Biochemist: How does a nanobody grip a site where charged side chains, which favor water, sit among hydrophobic ones on helices and an N-terminal loop? The target is the DNA protection during starvation protein from Roseobacteraceae.

Its sequence is: MKSNSVKEDTLAAVLGKVFRLYVQSHCYHWNVEGPNFRNMHAMFETQYQTLNGFIDAIAERLRVLGIKAPASLDELLALSNATQVSTAQTTDEMLTNHCADFQRFIDVLRNAIQVLDDVRDDGTVGILSDILKWCEKEHWMMSATMK

The starting nanobody, our first template, is: EVQLVESGGGLVQPGGSLRLSCAASGRPLAGFHNAWYRQAPGKGRELVAGISAFGSTDYADSVKGRFTISRDNAKNTLYLQMNSLRPEDTAVYYCVALDIDNIYPGGYYPEDSQYWGQGTLVTVSS

Folding the sequences together gives this model.
Amino acid sequence: MKSNSVKEDTLAAVLGKVFRLYVQSHCYHWNVEGPNFRNMHAMFETQYQTLNGFIDAIAERLRVLGIKAPASLDELLALSNATQVSTAQTTDEMLTNHCADFQRFIDVLRNAIQVLDDVRDDGTVGILSDILKWCEKEHWMMSATMK
Amino acid sequence: EVQLVESGGGLVQPGGSLRLSCAASGRPLAGFHNAWYRQAPGKGRELVAGISAFGSTDYADSVKGRFTISRDNAKNTLYLQMNSLRPEDTAVYYCVALDIDNIYPGGYYPEDSQYWGQGTLVTVSS
Repeated sequence: MKSNSVKEDTLAAVLGKVFRLYVQSHCYHWNVEGPNFRNMHAMFETQYQTLNGFIDAIAERLRVLGIKAPASLDELLALSNATQVSTAQTTDEMLTNHCADFQRFIDVLRNAIQVLDDVRDDGTVGILSDILKWCEKEHWMMSATMK
Repeated sequence: EVQLVESGGGLVQPGGSLRLSCAASGRPLAGFHNAWYRQAPGKGRELVAGISAFGSTDYADSVKGRFTISRDNAKNTLYLQMNSLRPEDTAVYYCVALDIDNIYPGGYYPEDSQYWGQGTLVTVSS
């Protein structure tokens, strides 16, 4: 079934996942404990600060394209697909889950870039490619921390 | 997954009104691109109206000005208000949710990303 609103649908899916990671990074920043506390506490803080900038970039891109941005927490929660968010975890589970969620987001970004390239939205592809590069580096850094 | 159940269909005279409802369970409709499709006897399914995750609406030319799509996020329900009904509006009306997480290159929603209700019959006759 072909979409009449492919740019909007694609950016909505990306925005929901960035928002989910943003919230999750805050939660892990607050709740992490253990011998690697200082490094993980700082890592999660840097992550939510960076993700906040990406949320703004995506929402403003929607506005540049003449598309409505989200108006409520209910919309953002629905887009995040919150049923995938774990609420209670050990520190090791936090890092494992966060790393896995970054990989899922990398996969979402790769697909979104292909979809938007097909419709010649070079400006959005550029924004998403910058986000993708940062996510791939963070994924590597977290994977290395778990070794 | 999401399950969709339509209601509100029936028999109505030309010029009358009906309000279709589509109750969703499992996942919030606000995370989907939602639509109403209809199928007249002996014809293919056609788009009637759509509402995006962010609330942008679109209408088939044949229903513009007469039909209104809306979504109530608190009730997790999609609506189609149908006014000034005509005999050519006679069809089975389907509620559809398209999972925006699974849109493919080319702007395509594969079958496993489409959630369809069972349909509700609307008959417009004098």

Structural biologist: It has to cover nonpolar surface while giving buried polar groups new partners. All structures and binding outcomes here are computed, not measured, and may be mistaken. Numbering is sequential along each chain, not by an antibody scheme.

Biochemist: What does D101S+P105N do in CDR3?

Structural biologist: The model finds it far less likely to bind. In the template, binder Asp101 forms a salt bridge with target Lys17, and binder Pro105 rests on target Gln114 and Val115. The variant cannot be placed reliably, so lost charge and loop rigidity are only possible causes.

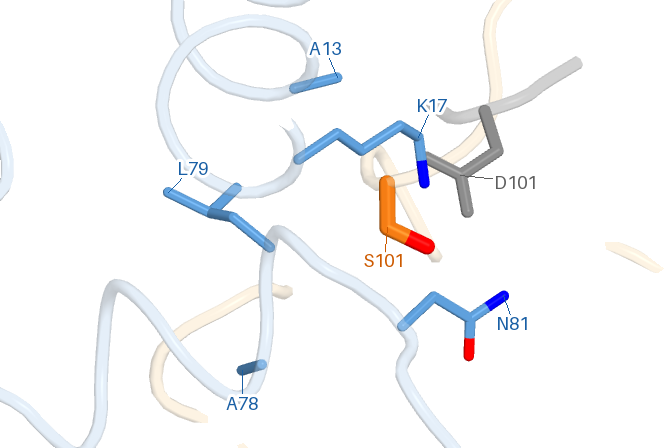
D101S near target Lys17 and Asn81, with the old side chain gray, the new one orange and target residues blue. In every panel, a dashed line is a polar contact in that particular model; some don't hold up in repeat predictions, and the text doesn't count them.

Biochemist: And G31I+D58S, in CDR1 and CDR2?

Structural biologist: Predicted binding becomes much less likely. Binder Gly31 grazes target Ala78 and Leu79, while binder Asp58 just reaches target Asn4. Isoleucine may not fit where glycine does, but there is no dependable structure to check.

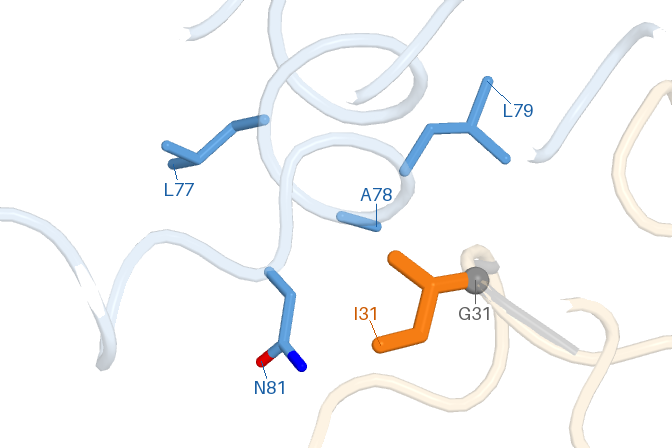
G31I laid onto the template's pose, near target Ala78 and Leu79.

Biochemist: What about I100L+Y104L in CDR3?

Structural biologist: This variant is more likely to bind, by the model, and becomes the template. Binder Ile100 lies against target Asp9, Ala12 and Ala13, whereas leucine keeps only Asp9. Position 104 stays at the fringe, near target Val115, and binder Gly106 loses a backbone hydrogen bond to target Lys2. These contacts do not explain the gain.

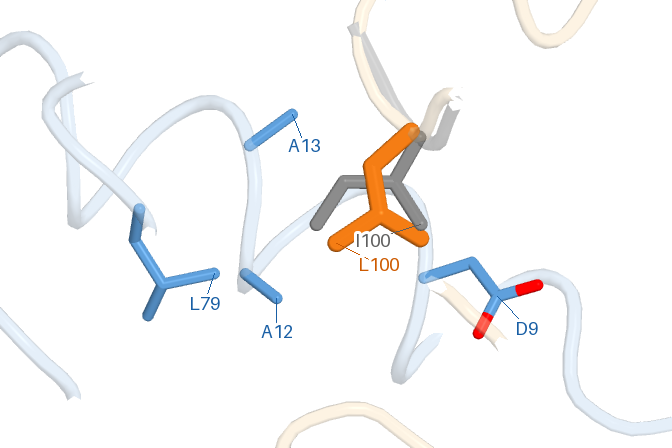
I100L beside target Asp9, Ala12 and Ala13.

Biochemist: How does G31M+G106R fare?

Structural biologist: It is far less likely to bind, and the prediction settles on no trustworthy arrangement. In the template, the backbone of binder Gly106 bonds to target Asp118. Arginine might seem a good partner for that acid, but either glycine may be needed for its size or backbone freedom.

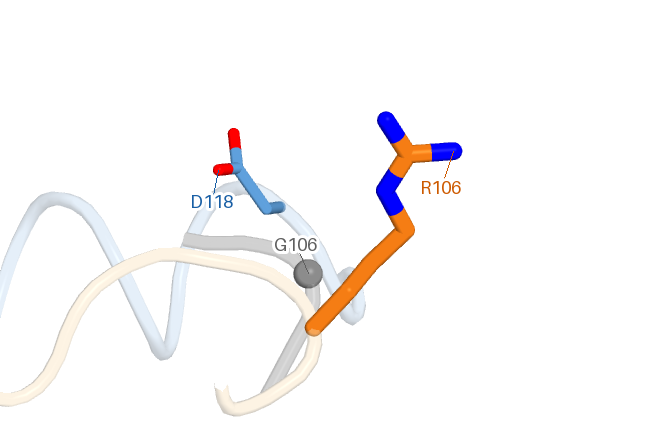
G106R beside target Asp118.

Biochemist: Take F54L+L98Y, in CDR2 and CDR3.

Structural biologist: The modelled likelihood of binding is about the same, so the template stays. Binder Phe54 covers target Glu8, Ala12, Leu62, Lys68, Pro70 and Leu79. Leucine gives up Lys68, Leu79 and a backbone bond to Glu8, yet apparently covers enough of this largely nonpolar patch. Binder Tyr98 meets target Met1 as leucine does, though binder Gln114 loses touch with it.

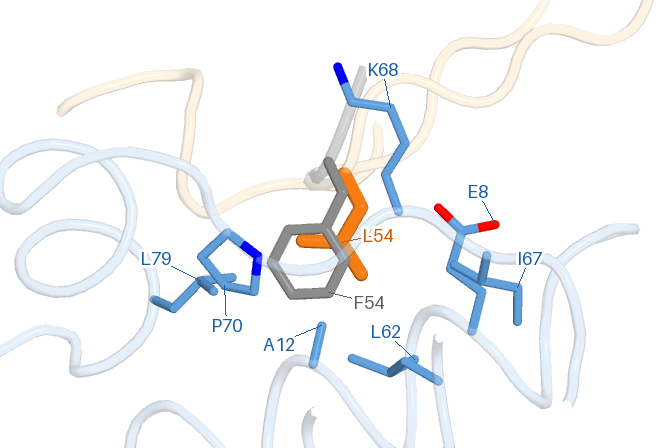
F54L among target Glu8, Ala12, Leu62 and Pro70.

Biochemist: And F54L+Y108F?

Structural biologist: The model rates it more likely to bind, and both mutations carry forward. Binder Leu54 sits as in the previous variant. In CDR3, Phe108 keeps tyrosine's contact with target Met1 and adds target Lys2. Shedding a hydroxyl may ease burial there, although Y108F is not seen alone.

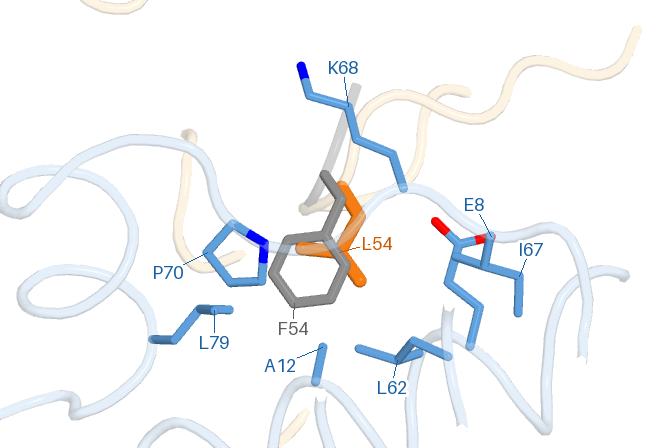
F54L with target Ala12, Leu62, Pro70 and Leu79.

Biochemist: What happens with D101S+I103D?

Structural biologist: Binding is much less likely, by the model. Binder Ser101 trades the salt bridge to target Lys17 for contact with target Asn81. Binder Asp103 bonds to target Asn111 but lacks isoleucine's packing against target Val6. Other contacts loosen too, despite a new salt bridge from binder Asp58 to target Lys2. A carboxylate probably suits this hydrophobic spot poorly.

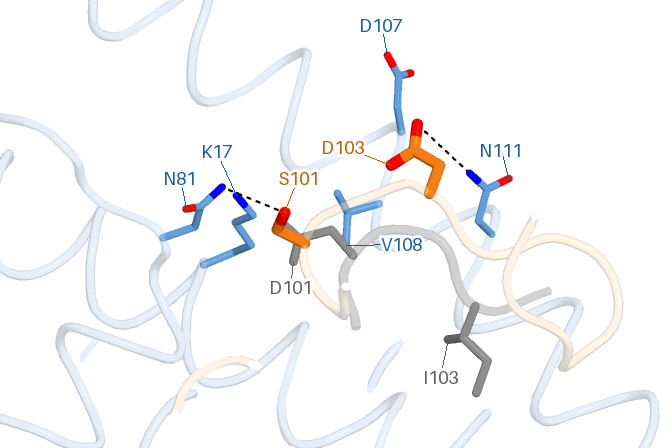
D101S+I103D near target Lys17, Asn81 and Asn111, with the old binder laid onto the new pose.

Biochemist: And H33T+D101S?

Structural biologist: That comes out less likely to bind in the prediction. In CDR1, His33 hydrogen-bonds to target Ser5 and Asp9 and leans on the latter, while the shorter threonine keeps only the Asp9 bond. The salt bridge to target Lys17 goes again, along with some packing elsewhere. Either mutation could be responsible.

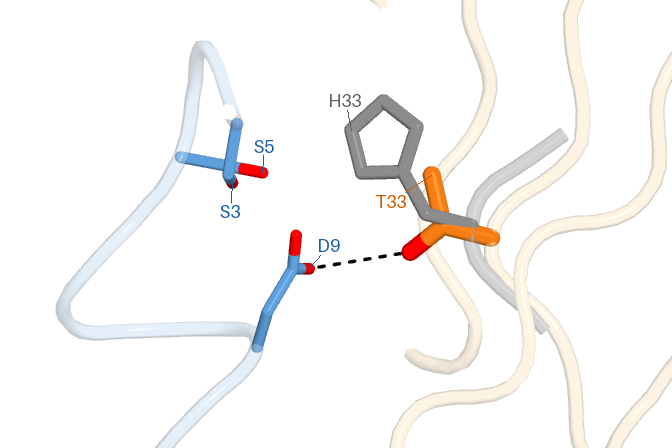
H33T beside target Ser3, Ser5 and Asp9.

Biochemist: How about H33T+I103T?

Structural biologist: The computed chance of binding falls sharply. Binder Thr33 again holds only target Asp9. Binder Thr103 retains the backbone bond to target Asn111 but leaves target Val6. Both polar replacements at 103 lose that contact, which suggests a role for nonpolar bulk, though neither is isolated.

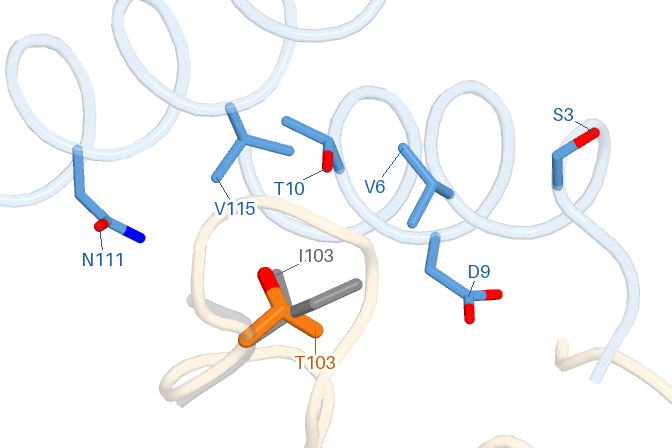
I103T near target Val6 and Asn111.

Biochemist: What of L104N+Q114L in CDR3?

Structural biologist: It is about as likely to bind, by the model, and the template is kept. Binder residue 104 only skims target Asn111 and Val115 either way, and binder Leu114 lies against target Met1 as glutamine does. Both positions seem tolerant of a change in polarity.

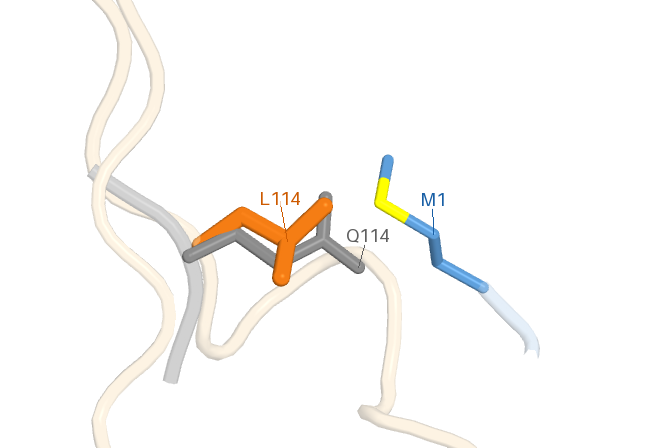
The binder's Q114L beside target Met1.

Biochemist: And L54D+L100K?

Structural biologist: The model makes binding far less likely and offers no reliable placement. In the template, binder Leu54 touches target Glu8 and the hydrophobic patch, and binder Leu100 touches target Asp9. Aspartate would plausibly bury a charge beside another acid, though the lysine may contribute too.

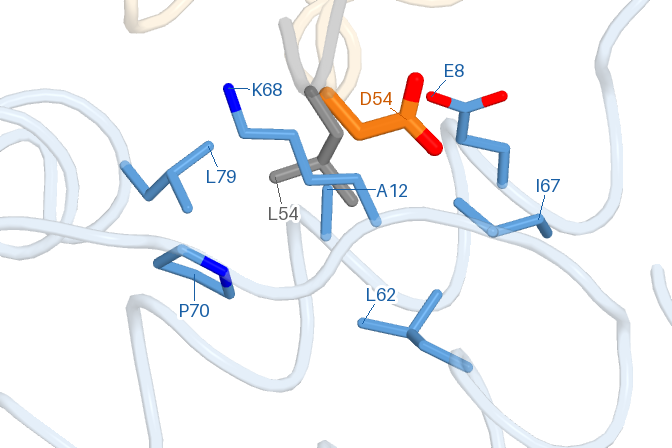
L54D laid onto the template's pose, among target Glu8, Ala12, Leu62 and Pro70.

Biochemist: What does R27Y+V96F do?

Structural biologist: It leaves the nanobody much less likely to bind, as modelled. Arg27 in CDR1 hydrogen-bonds to target Asn81, while tyrosine lies against that residue and bonds to its backbone. Val96, at the base of CDR3, touches target Met1, but phenylalanine finds no lasting partner. The binder shifts, and its framework Tyr37 also loses Met1, perhaps because of the added bulk.

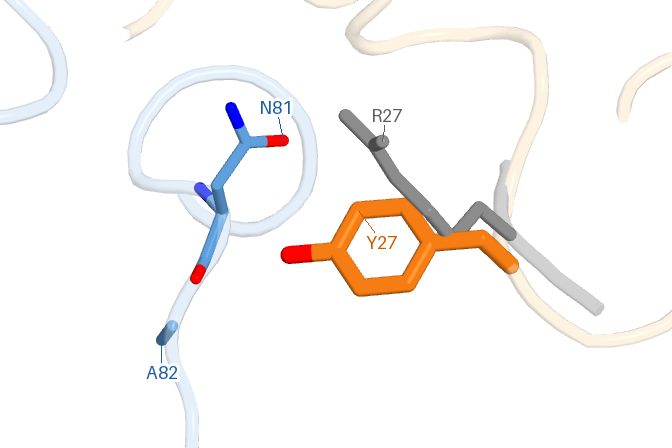
R27Y beside target Asn81 and Ala82.

Biochemist: Consider S52I+G107Y, in CDR2 and CDR3.

Structural biologist: By the model, this pair is less likely to bind. Binder Ile52 touches target Ser5 and Glu8 but lacks serine's hydrogen bond to Glu8. Binder Tyr107 reaches target Ser5, Val6 and Asp9, while glycine's backbone pairing with target Ser3 disappears. The larger side chains may disturb the fit of the target's N-terminal loop.

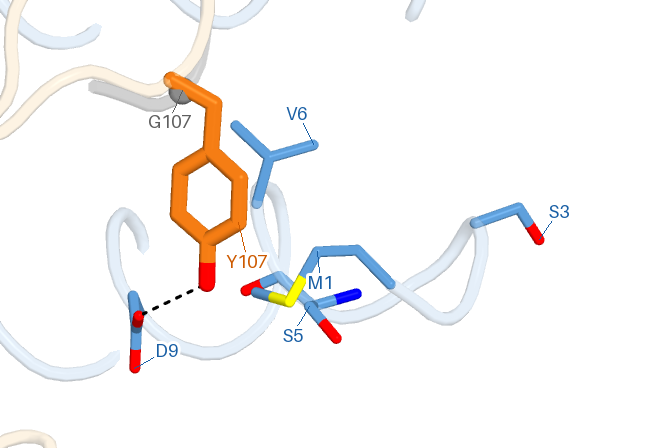
G107Y near target Ser3, Ser5, Val6 and Asp9.

Biochemist: And S52A?

Structural biologist: Predicted binding is more likely, making this the template. Alanine also lacks the hydroxyl that bonds to target Glu8, but it stays in contact, and binder Leu54, Gly55 and Ser56 gain backbone bonds to that glutamate. A smaller side chain probably lets CDR2 close around the carboxylate. That seems to outweigh binder His33 losing target Ser5 and binder Phe108 losing target Lys2.

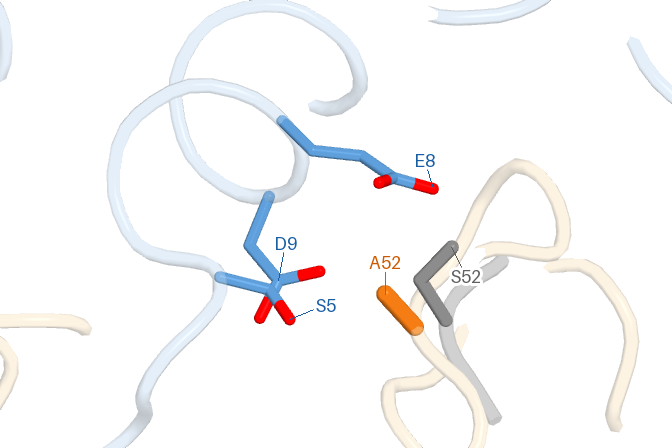
S52A beside target Ser5, Glu8 and Asp9.

Biochemist: What about L54F on this template?

Structural biologist: The model sees essentially no change in the likelihood of binding, so leucine stays. Phenylalanine adds target Lys68 and Leu79 but drops Ile67, and binder Ser56 loses its backbone bond to target Glu8. Either hydrophobic residue appears to serve.

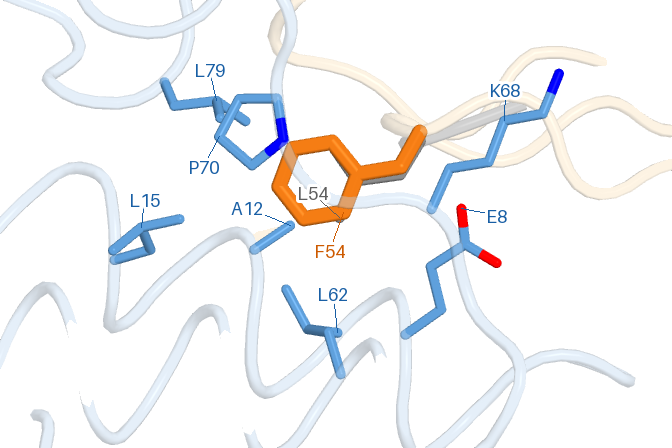
L54F among target Glu8, Leu62, Lys68, Pro70 and Leu79.

Biochemist: Which variant ranks highest overall?

Structural biologist: The one carrying S52A+F54L+I100L+Y104L+Y108F, which the model finds far more likely to bind than the start, with a confidently predicted interface.

Its sequence is: EVQLVESGGGLVQPGGSLRLSCAASGRPLAGFHNAWYRQAPGKGRELVAGIAALGSTDYADSVKGRFTISRDNAKNTLYLQMNSLRPEDTAVYYCVALDLDNILPGGFYPEDSQYWGQGTLVTVSS

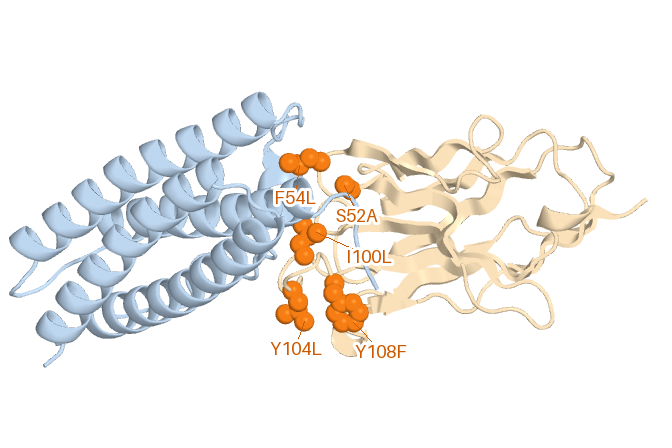
The whole final complex, target pale blue and binder pale orange, with side chains that differ from the start as orange spheres.

Biochemist: So what does this target want from a binder?

Structural biologist: In CDR2, the predictions favor a small Ala52, with the neighboring backbone bonding to target Glu8, and leucine or phenylalanine at 54 against target Ala12, Leu62 and Pro70. They favor surrounding target Met1 with binder Tyr37, Leu98, Phe108 and Trp116, while binder Gly107 and Tyr109 pair with the backbone of the target's N-terminal loop.

The preferred variants also place binder His33 and Leu100 at target Asp9, binder Asp101 opposite target Lys17, binder Ile103 against target Val6, and binder Pro105 against target Val115. Binder positions 104 and 114 look more permissive.

Most of the evidence comes from paired mutations, so individual roles are inferred. With that caveat, the predictions argue against charge at binder positions 54 and 100, polar residues at 103, added bulk at 52 and 96, and large replacements for Gly31, Gly106 and Gly107.